# Replacing side chains on a minibinder for molybdopterin adenylyltransferase

The starting design is a 90-residue helical minibinder against molybdopterin adenylyltransferase from Actinomycetes. Its acidic second helix lies against the target's arginines and a glycine-rich loop, while its first and fourth helices add contacts alongside. All structures and binding outcomes here are computed, not measured.

Target sequence: MSYDLTGTGARIIVVNDRVISGERSDKAGPAARARIEEAGLSPVDLAVVAEDAGQVRTALAAALETPARLVLVLGGTGFNRRDRVPEEVRAVIEVELPGIAEQIRAHGLENTPLSSLSREVVGVTSRDAHGALVVASPGSRGGASDTLDVVVPLLPHVLAQLDEE

Starting binder: RLRRATEEERRQFYAFLRALRNGSSSSEYEDAEDAIEDILEDFVEEDGTEDEEDFREYLRENFNLTDEEFEALIRMWRAFLRRYRRFRSR

Predicted complex (target, then binder):
């Protein structure tokens, strides 16, 4: 059954210290929003937080208090001390979908060998219609684009399965 | 006529190559990638060409690159162009 994404809410959480400080403008968030809106989702809300586990955790909790069915976290997927997004995303998901994360990394390899170093995590927060798909993604425009190339076509199938009895 | 890289463009290209090689923080790499994509977009729109050989010539004329660095930038160009064309076709 084809799931209609029209009117399905989404939340984007951009994780980047330089955007928070004003040193850079956020380019990945608006680009990701445009892609998600073109797929029919609305509303699509955007938040920016620092590269800090506590702020990521708080932003995830806030996103999951909304009706959003897609939560996209951009950034923090490396492996230095400040890269905590995969851990925070795992903490909110009930069922991990590692095949989707593998597909995102494989897709990114078409563009950069550094895709192998990215720690994307994908999963659902519950096994029912209250569940959201949460995605930890690289934080560049290109990385977010690669993520959405994989996630958007799969989202109707994920939500249809969650909405089954 | 070949486009000349500005000093800022040269800094951004070398910063990106350094981030590739050294694996700095993920946000530094991602910021450098975004900066390069801005330059690539300007190159396509200013020069009116999506020809890879034109970009190869631009790289040769403006930078001192190893073979590995050169090919990394060509891979990035191809990825950028694929995404750029997809966005423009909608």
């Amino acid at each position: 059954m084809s799931y209609d994404l029209t009117g399905t809410g989404a939340r984007i959480i951009v994780v980047n210290d330089r955007v928070i400080s004003g040193e850079r403008s956020d380019k990945a968030g608006p680009a990701a929003r445009a892609r998600i809106e073109e797929a029919g989702l609305s509303p699509v809300d955007l938040a920016v937080v620092a590269e800090d586990a506590g702020q990521v955790r708080t932003a995830l909790a806030a996103a999951l208090e909304t009706p959003a069915r897609l939560v996209l976290v951009l950034g923090g997927t490396g492996f230095n001390r400040r890269d905590r997004v995969p851990e925070e995303v795992r903490a909110v998901i009930e069922v991990e979908l590692p095949g989707i994360a593998e597909q995102i990394r494989a897709h990114g390899l078409e563009n950069t060998p550094l895709s192998s170093l990215s720690r994307e995590v994908v999963g659902v927060t519950s096994r029912d219609a209250h569940g959201a798909l949460v995605v930890a993604s690289p934080g560049s425009r290109g990385g977010a684009s690669d993520t959405l190339d994989v996630v958007v076509p799969l989202l109707p199938h994920v939500l249809a399965q969650l909405d089954e009895e | 006529r070949l486009r000349r890289a500005t000093e800022e463009e040269r800094r951004q290209f070398y910063a990106f190559l350094r981030a590739l090689r050294n694996g700095s923080s993920s946000s530094e790499y991602e910021d450098a990638e975004d900066a390069i994509e801005d330059i690539l977009e300007d190159f396509v729109e200013e020069d009116g060409t999506e020809d890879e050989e034109d970009f190869r010539e631009y790289l040769r004329e403006n930078f001192n690159l190893t073979d590995e660095e050169f090919e990394a930038l060509i891979r990035m160009w191809r990825a950028f162009l694929r995404r750029y064309r997809r966005f423009r076709s909608r």

Each candidate modifies the current lead, initially this design, and is compared with it.

## S27L, D31E and R86K

Binder Ser27 hydrogen-bonds to target Glu51, Asp31 engages target Asn16, Arg18 and Arg24, and Arg86 pairs with target Asp149. What happens when all three change?

Predicted binding is weaker, and the model cannot place the binder reliably. Leucine loses serine's hydroxyl and glutamate may overshoot Asp31's partners, but their effects cannot be separated.

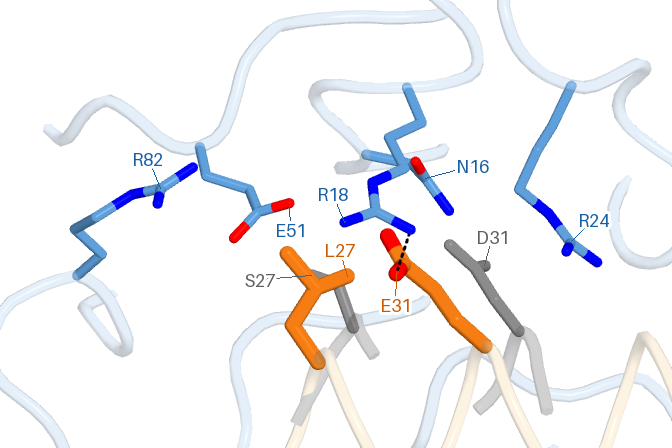
D31E and S27L near target Asn16, Arg18, Arg24 and Glu51, with old side chains gray, new ones orange and target residues blue. The close-ups each come from a single predicted structure, whose polar contacts are dashed; the discussion ignores those that don't recur across predictions.

## Y29L, E30D and A79G

Binder Tyr29 rests on target Leu114, Glu30 on the target's Pro138–Ser140 loop, and Ala79 on target Asn111. How do smaller side chains fare?

Predicted affinity is essentially unchanged, so the lead stays. Leu29 still meets Leu114 and Asp30 keeps a hydrogen bond to the backbone of target Gly139, while Gly79 only grazes Asn111. Preserving the main contacts probably explains the tolerance.

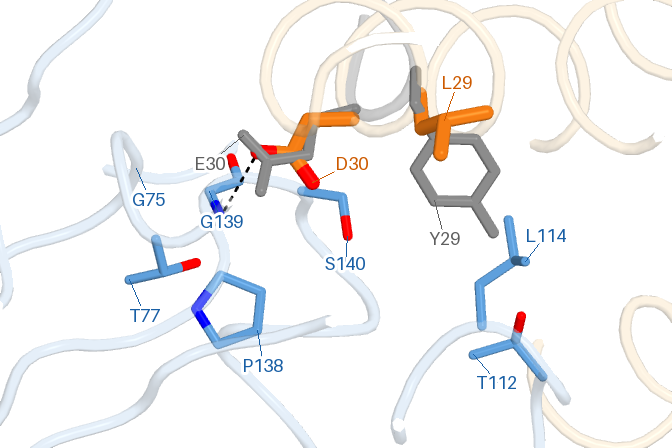
E30D and Y29L beside target Leu114, Gly139 and Ser140.

## D38G and R83N

Binder Asp38 forms salt bridges with target Lys27 and Arg141, while Arg83 contacts target Gly142 and Asp146. What does removing both charges do?

The candidate is far less likely to bind, by the model, and has no dependable docked position. Lost charge pairing could be responsible, as could glycine loosening the second helix.

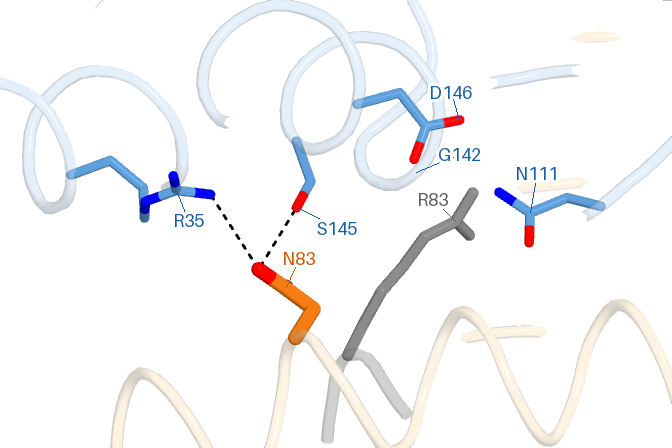
R83N near target Gly142, Ser145 and Asp146.

## E30Y, D34Y and R75L

Binder Glu30 and Asp34 hold the target's Pro138–Arg141 stretch, and Arg75 brushes target Asn111 and Pro113. Do two tyrosines and a leucine suit these places?

Predicted affinity is much lower, with no trustworthy binding arrangement. The rings may crowd the loop, and Tyr34 cannot reproduce the salt bridge to Arg141.

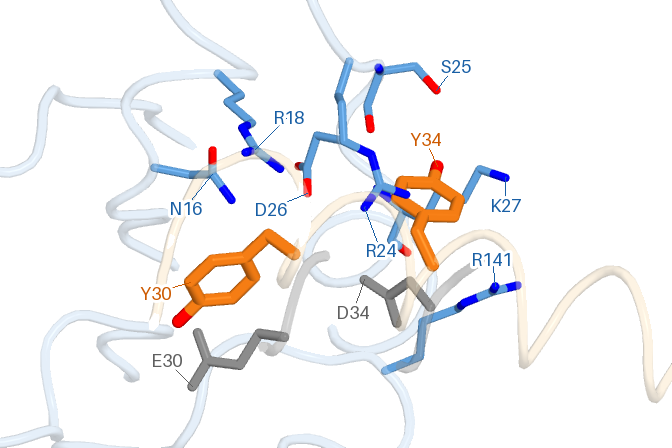
D34Y and E30Y laid onto the earlier design's pose, near target Arg18, Arg24 and Arg141.

## A35D

Binder Ala35, on the second helix, only skims target Arg24. What does an acid do here?

It is predicted to boost binding greatly, and this candidate becomes the current lead. Asp35 forms salt bridges with target Arg24 and Lys27, and binder Glu37 now leans on target Arg141. The carboxylate apparently complements positive charge that alanine left unused.

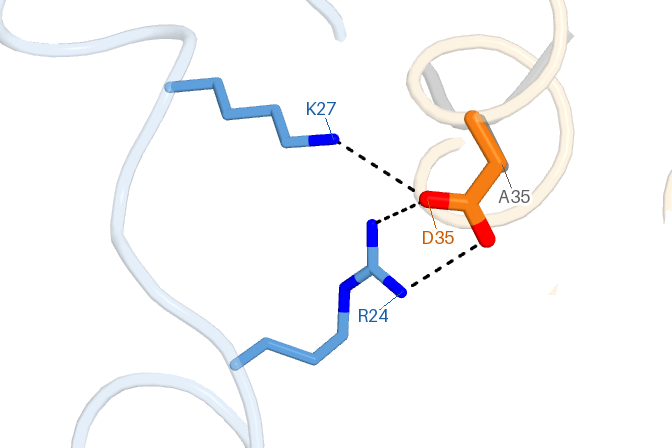
A35D beside target Arg24 and Lys27.

## D42R, R86H and F87E

Binder Asp42 and Phe87 have no lasting target contact. Arg86 bonds to target Ser145 and Asp149 but sits near the positive target Arg35. How does rearranging these charges play out?

Predicted binding is stronger, and all three replacements carry forward. None of the new residues touches the target consistently. Relieving repulsion from Arg35 might help, but the contacts do not establish a cause.

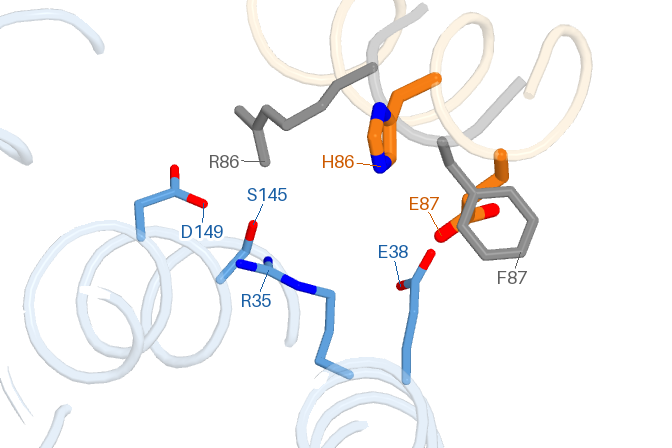
R86H and F87E near target Arg35, Glu38, Ser145 and Asp149.

## R83M

In the current lead, binder Arg83 lightly touches target Gly142 and Ser145. Does an uncharged methionine suit this spot?

The replacement is predicted to diminish binding and is dropped. Met83 settles against target Arg141 and Ser145. Binder Glu41 gains a salt bridge to Arg141, but binder Asp34 loses its own, suggesting that methionine disturbs a more valuable pairing.

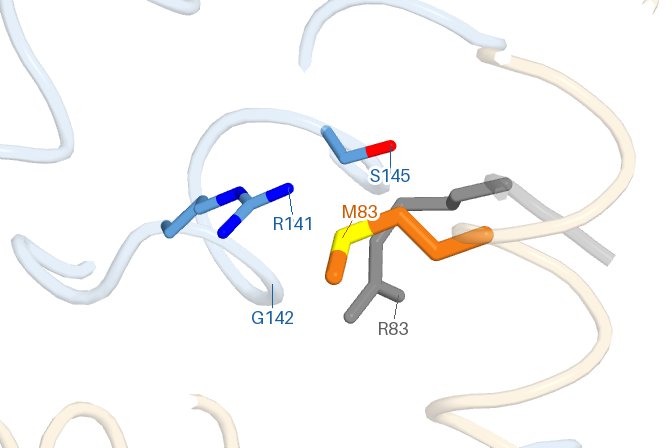
R83M among target Arg141, Gly142 and Ser145.

## E28M and D35E

Binder Glu28 now lacks a consistent partner, while Asp35 pairs with target Arg24. What follows from methionine at the first and a longer acid at the second?

Predicted affinity is lower. Met28 grazes target Arg18, and Glu35 reaches both Arg24 and target Lys27, so the contacts offer no clear explanation. Less negative charge near Arg18, or a more flexible side chain at 35, might contribute.

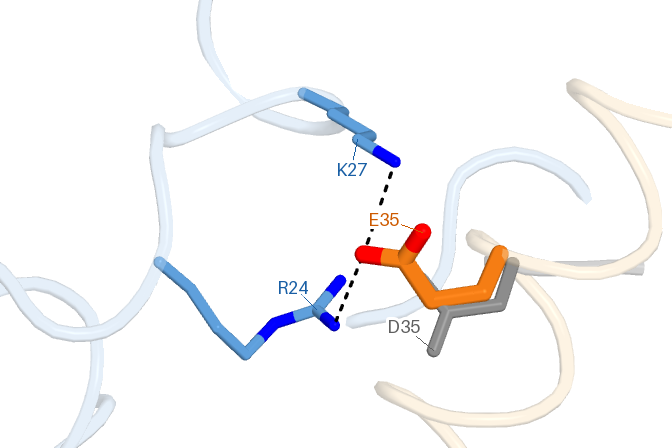
D35E beside target Arg24 and Lys27.

## S26G and E30D

Binder Ser26, just before the second helix, hydrogen-bonds to target Asp83, and Glu30 lies along target Pro138–Ser140. What if both shrink?

This candidate is more likely to bind, by the model, and becomes the current lead. Gly26 gives up its hydrogen bond, while Asp30 keeps the one to target Gly139. New hydrogen bonds link binder Ser25, Tyr29 and His86 to the target's Phe79 backbone, Thr112 and Glu38, respectively. The smaller residues may let the binder settle better, though neither earns credit alone.

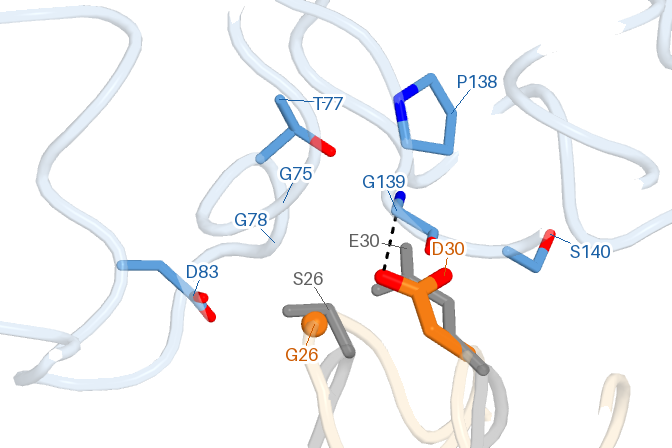
E30D and S26G near target Gly78, Asp83, Gly139 and Ser140.

## E37R

Binder Glu37 lies against target Arg141. How does reversing its charge affect the interface?

Predicted binding weakens. Arg37 still touches Arg141, probably with some repulsion. Binder Arg83 regains a salt bridge to target Asp146, but the recently gained hydrogen bonds from binder Ser25, Tyr29 and His86 disappear.

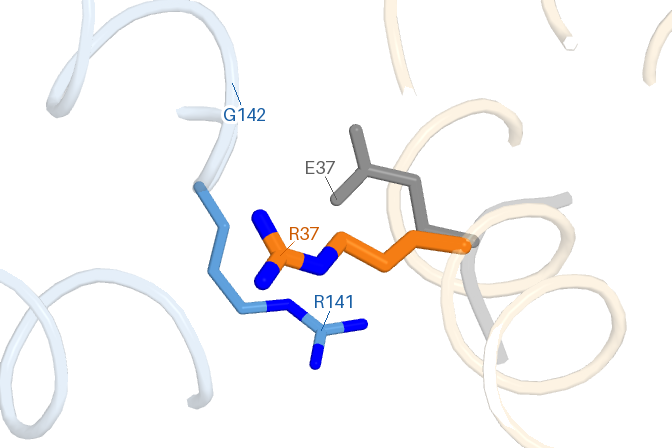
E37R beside target Arg141 and Gly142.

## D51S

Binder Asp51 sits in a loop with no regular target contact. Does serine make a difference?

Predicted affinity holds about level, and the lead stays. Ser51 is likewise out of contact, which fits the result. Binder Arg90 loses its pairing with target Glu38 at little apparent cost.

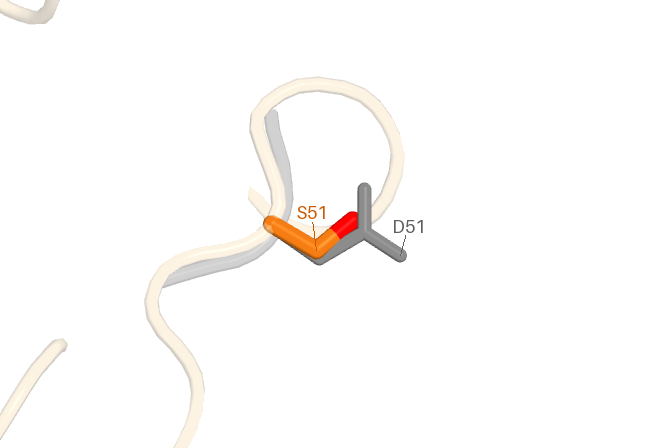
D51S, with no target residue close enough to draw.

## S24L, E33Q and M76A

Binder Ser24 and Met76 brush target Leu114 and Asn111, respectively, while Glu33 hydrogen-bonds to target Ser140. What comes of replacing them together?

Predicted binding is much weaker. Gln33 keeps the Ser140 bond, but Leu24 and Ala76 lose touch with the target, and the hydrogen bonds from binder Ser25, Tyr29 and His86 vanish. Lost negative charge or altered packing within the binder could be responsible.

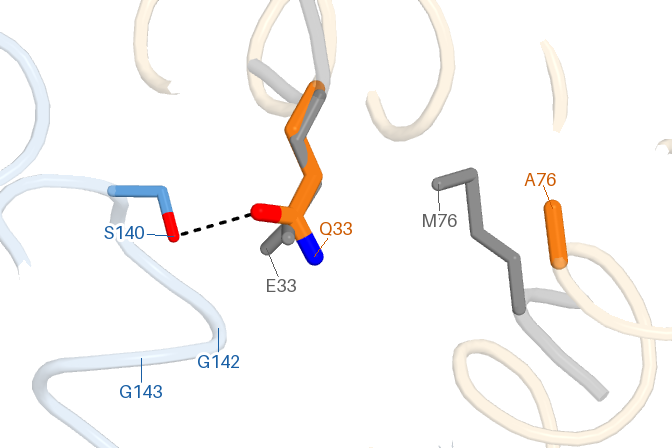
E33Q and M76A, with target Ser140, Gly142 and Gly143.

## D30Y, D35Q and R90Y

Binder Asp30 bonds to target Gly139, Asp35 pairs with target Arg24, and Arg90 pairs with target Glu38. Can neutral residues fill these roles?

The model rates this candidate far less likely to bind and finds no convincing placement. Neither salt bridge remains possible. Tyrosine at 30 again accompanies an uncertain complex, hinting at crowding, though it is never tested alone.

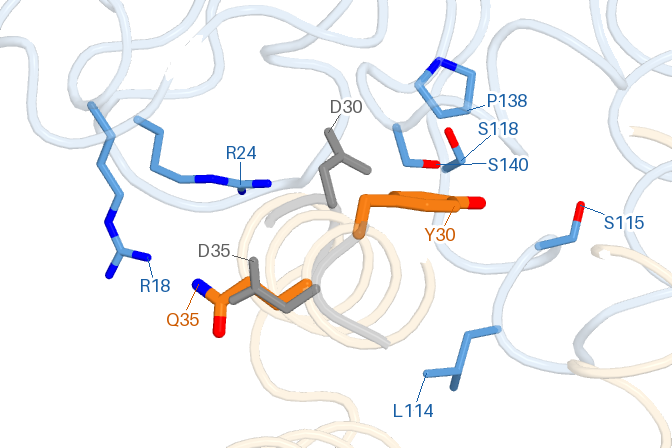
D30Y and D35Q near target Arg18, Arg24, Pro138 and Ser140.

## L20V and D38H

Binder Leu20 makes a hydrophobic contact with target Leu114, and Asp38 bridges target Lys27 and Arg141. How do valine and histidine compare?

Predicted affinity is far lower. Val20 hardly reaches Leu114, His38 has no stable partner, and binder Asp34 loses a backbone hydrogen bond to Arg141. Both the hydrophobic and charged patches seem to suffer.

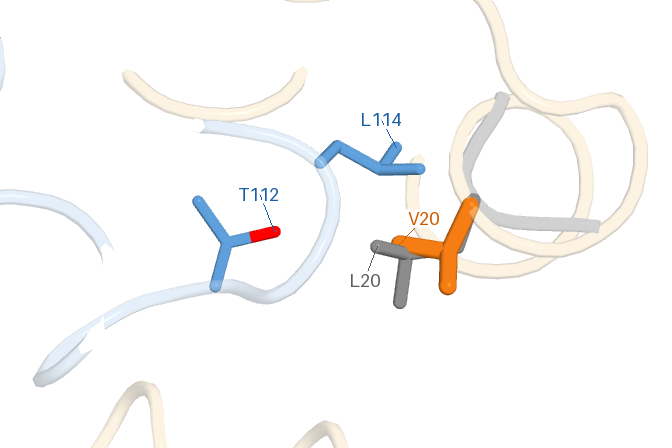
L20V beside target Thr112 and Leu114.

## Y14Q

Binder Tyr14, on the first helix, makes no sustained target contact. What does glutamine change?

Predicted binding stays about the same, and the replacement is not kept. Gln14 also stays clear of the target, so this position probably contributes little to the interface.

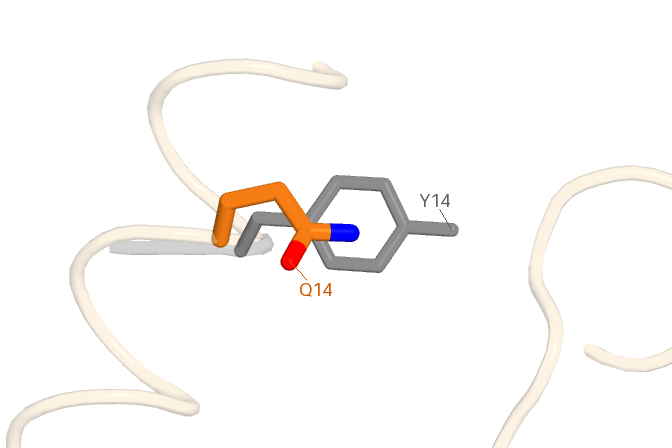
Y14Q, with no target residue within drawing range.

## D30N and R83Y

Binder Asp30 hydrogen-bonds to the backbone of target Gly139, while Arg83 skims target Gly142 and Ser145. What do an amide and an aromatic ring bring?

Together they are predicted to diminish binding sharply. Asn30 stays against the loop but loses the hydrogen bond, which a carboxylate may accept more readily. Tyr83 presses on target Arg141 and Ser145, as methionine did, so it may share the blame.

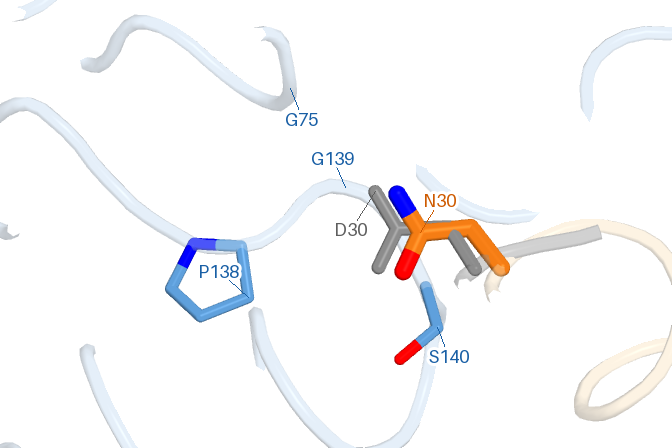
D30N beside target Pro138, Gly139 and Ser140.

## L20V and R75Q

Binder Leu20 sits against target Leu114, and Arg75 lightly contacts target Glu110, Asn111 and Pro113. What results from shortening both?

Predicted affinity is lower. Val20 again falls short of Leu114, Gln75 only grazes Pro113, and binder Tyr29 loses its bond to target Thr112. Valine's limited reach is a plausible cause, though not an isolated one.

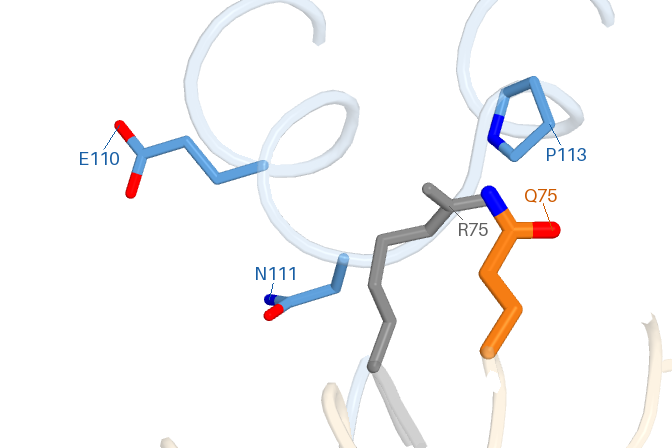
R75Q near target Glu110, Asn111 and Pro113.

## What this target wants

The best design is the lead produced by S26G and E30D, which also carries A35D, D42R, R86H and F87E. Its modelled interface is confident, and its predicted binding is far stronger than the starting design's.

Final binder: RLRRATEEERRQFYAFLRALRNGSSGSEYDDAEDDIEDILERFVEEDGTEDEEDFREYLRENFNLTDEEFEALIRMWRAFLRRYRHERSR

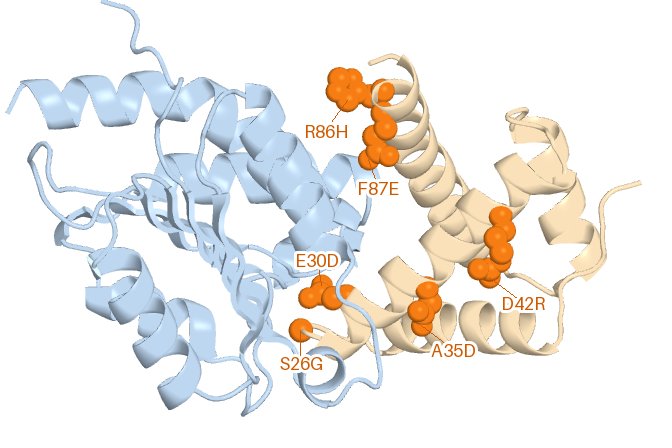
The final complex, with the target pale blue, the binder pale orange and side chains that differ from the start as orange spheres.

Above all, the predictions favor an acidic second helix. Binder Asp31, Asp34, Asp35 and Asp38 complement target Arg18, Arg24, Lys27 and Arg141, with the clearest evidence for aspartate at 35. Binder position 30 suits an acid that can bond to the target's Gly139 backbone, while Glu33 meets target Ser140 and Glu37 lies against Arg141.

Around that core, the model favors binder Leu20 and a sizeable hydrophobic residue at 29 against target Leu114. It also favors glycine at 26 when combined with Asp30. Binder positions 14 and 51 appear tolerant.

The predictions argue against arginine at binder position 37 and methionine at 83. With less certainty, because these replacements come in groups, they also discourage tyrosine at 30, 34 or 83, valine at 20, and removing the second helix's carboxylates.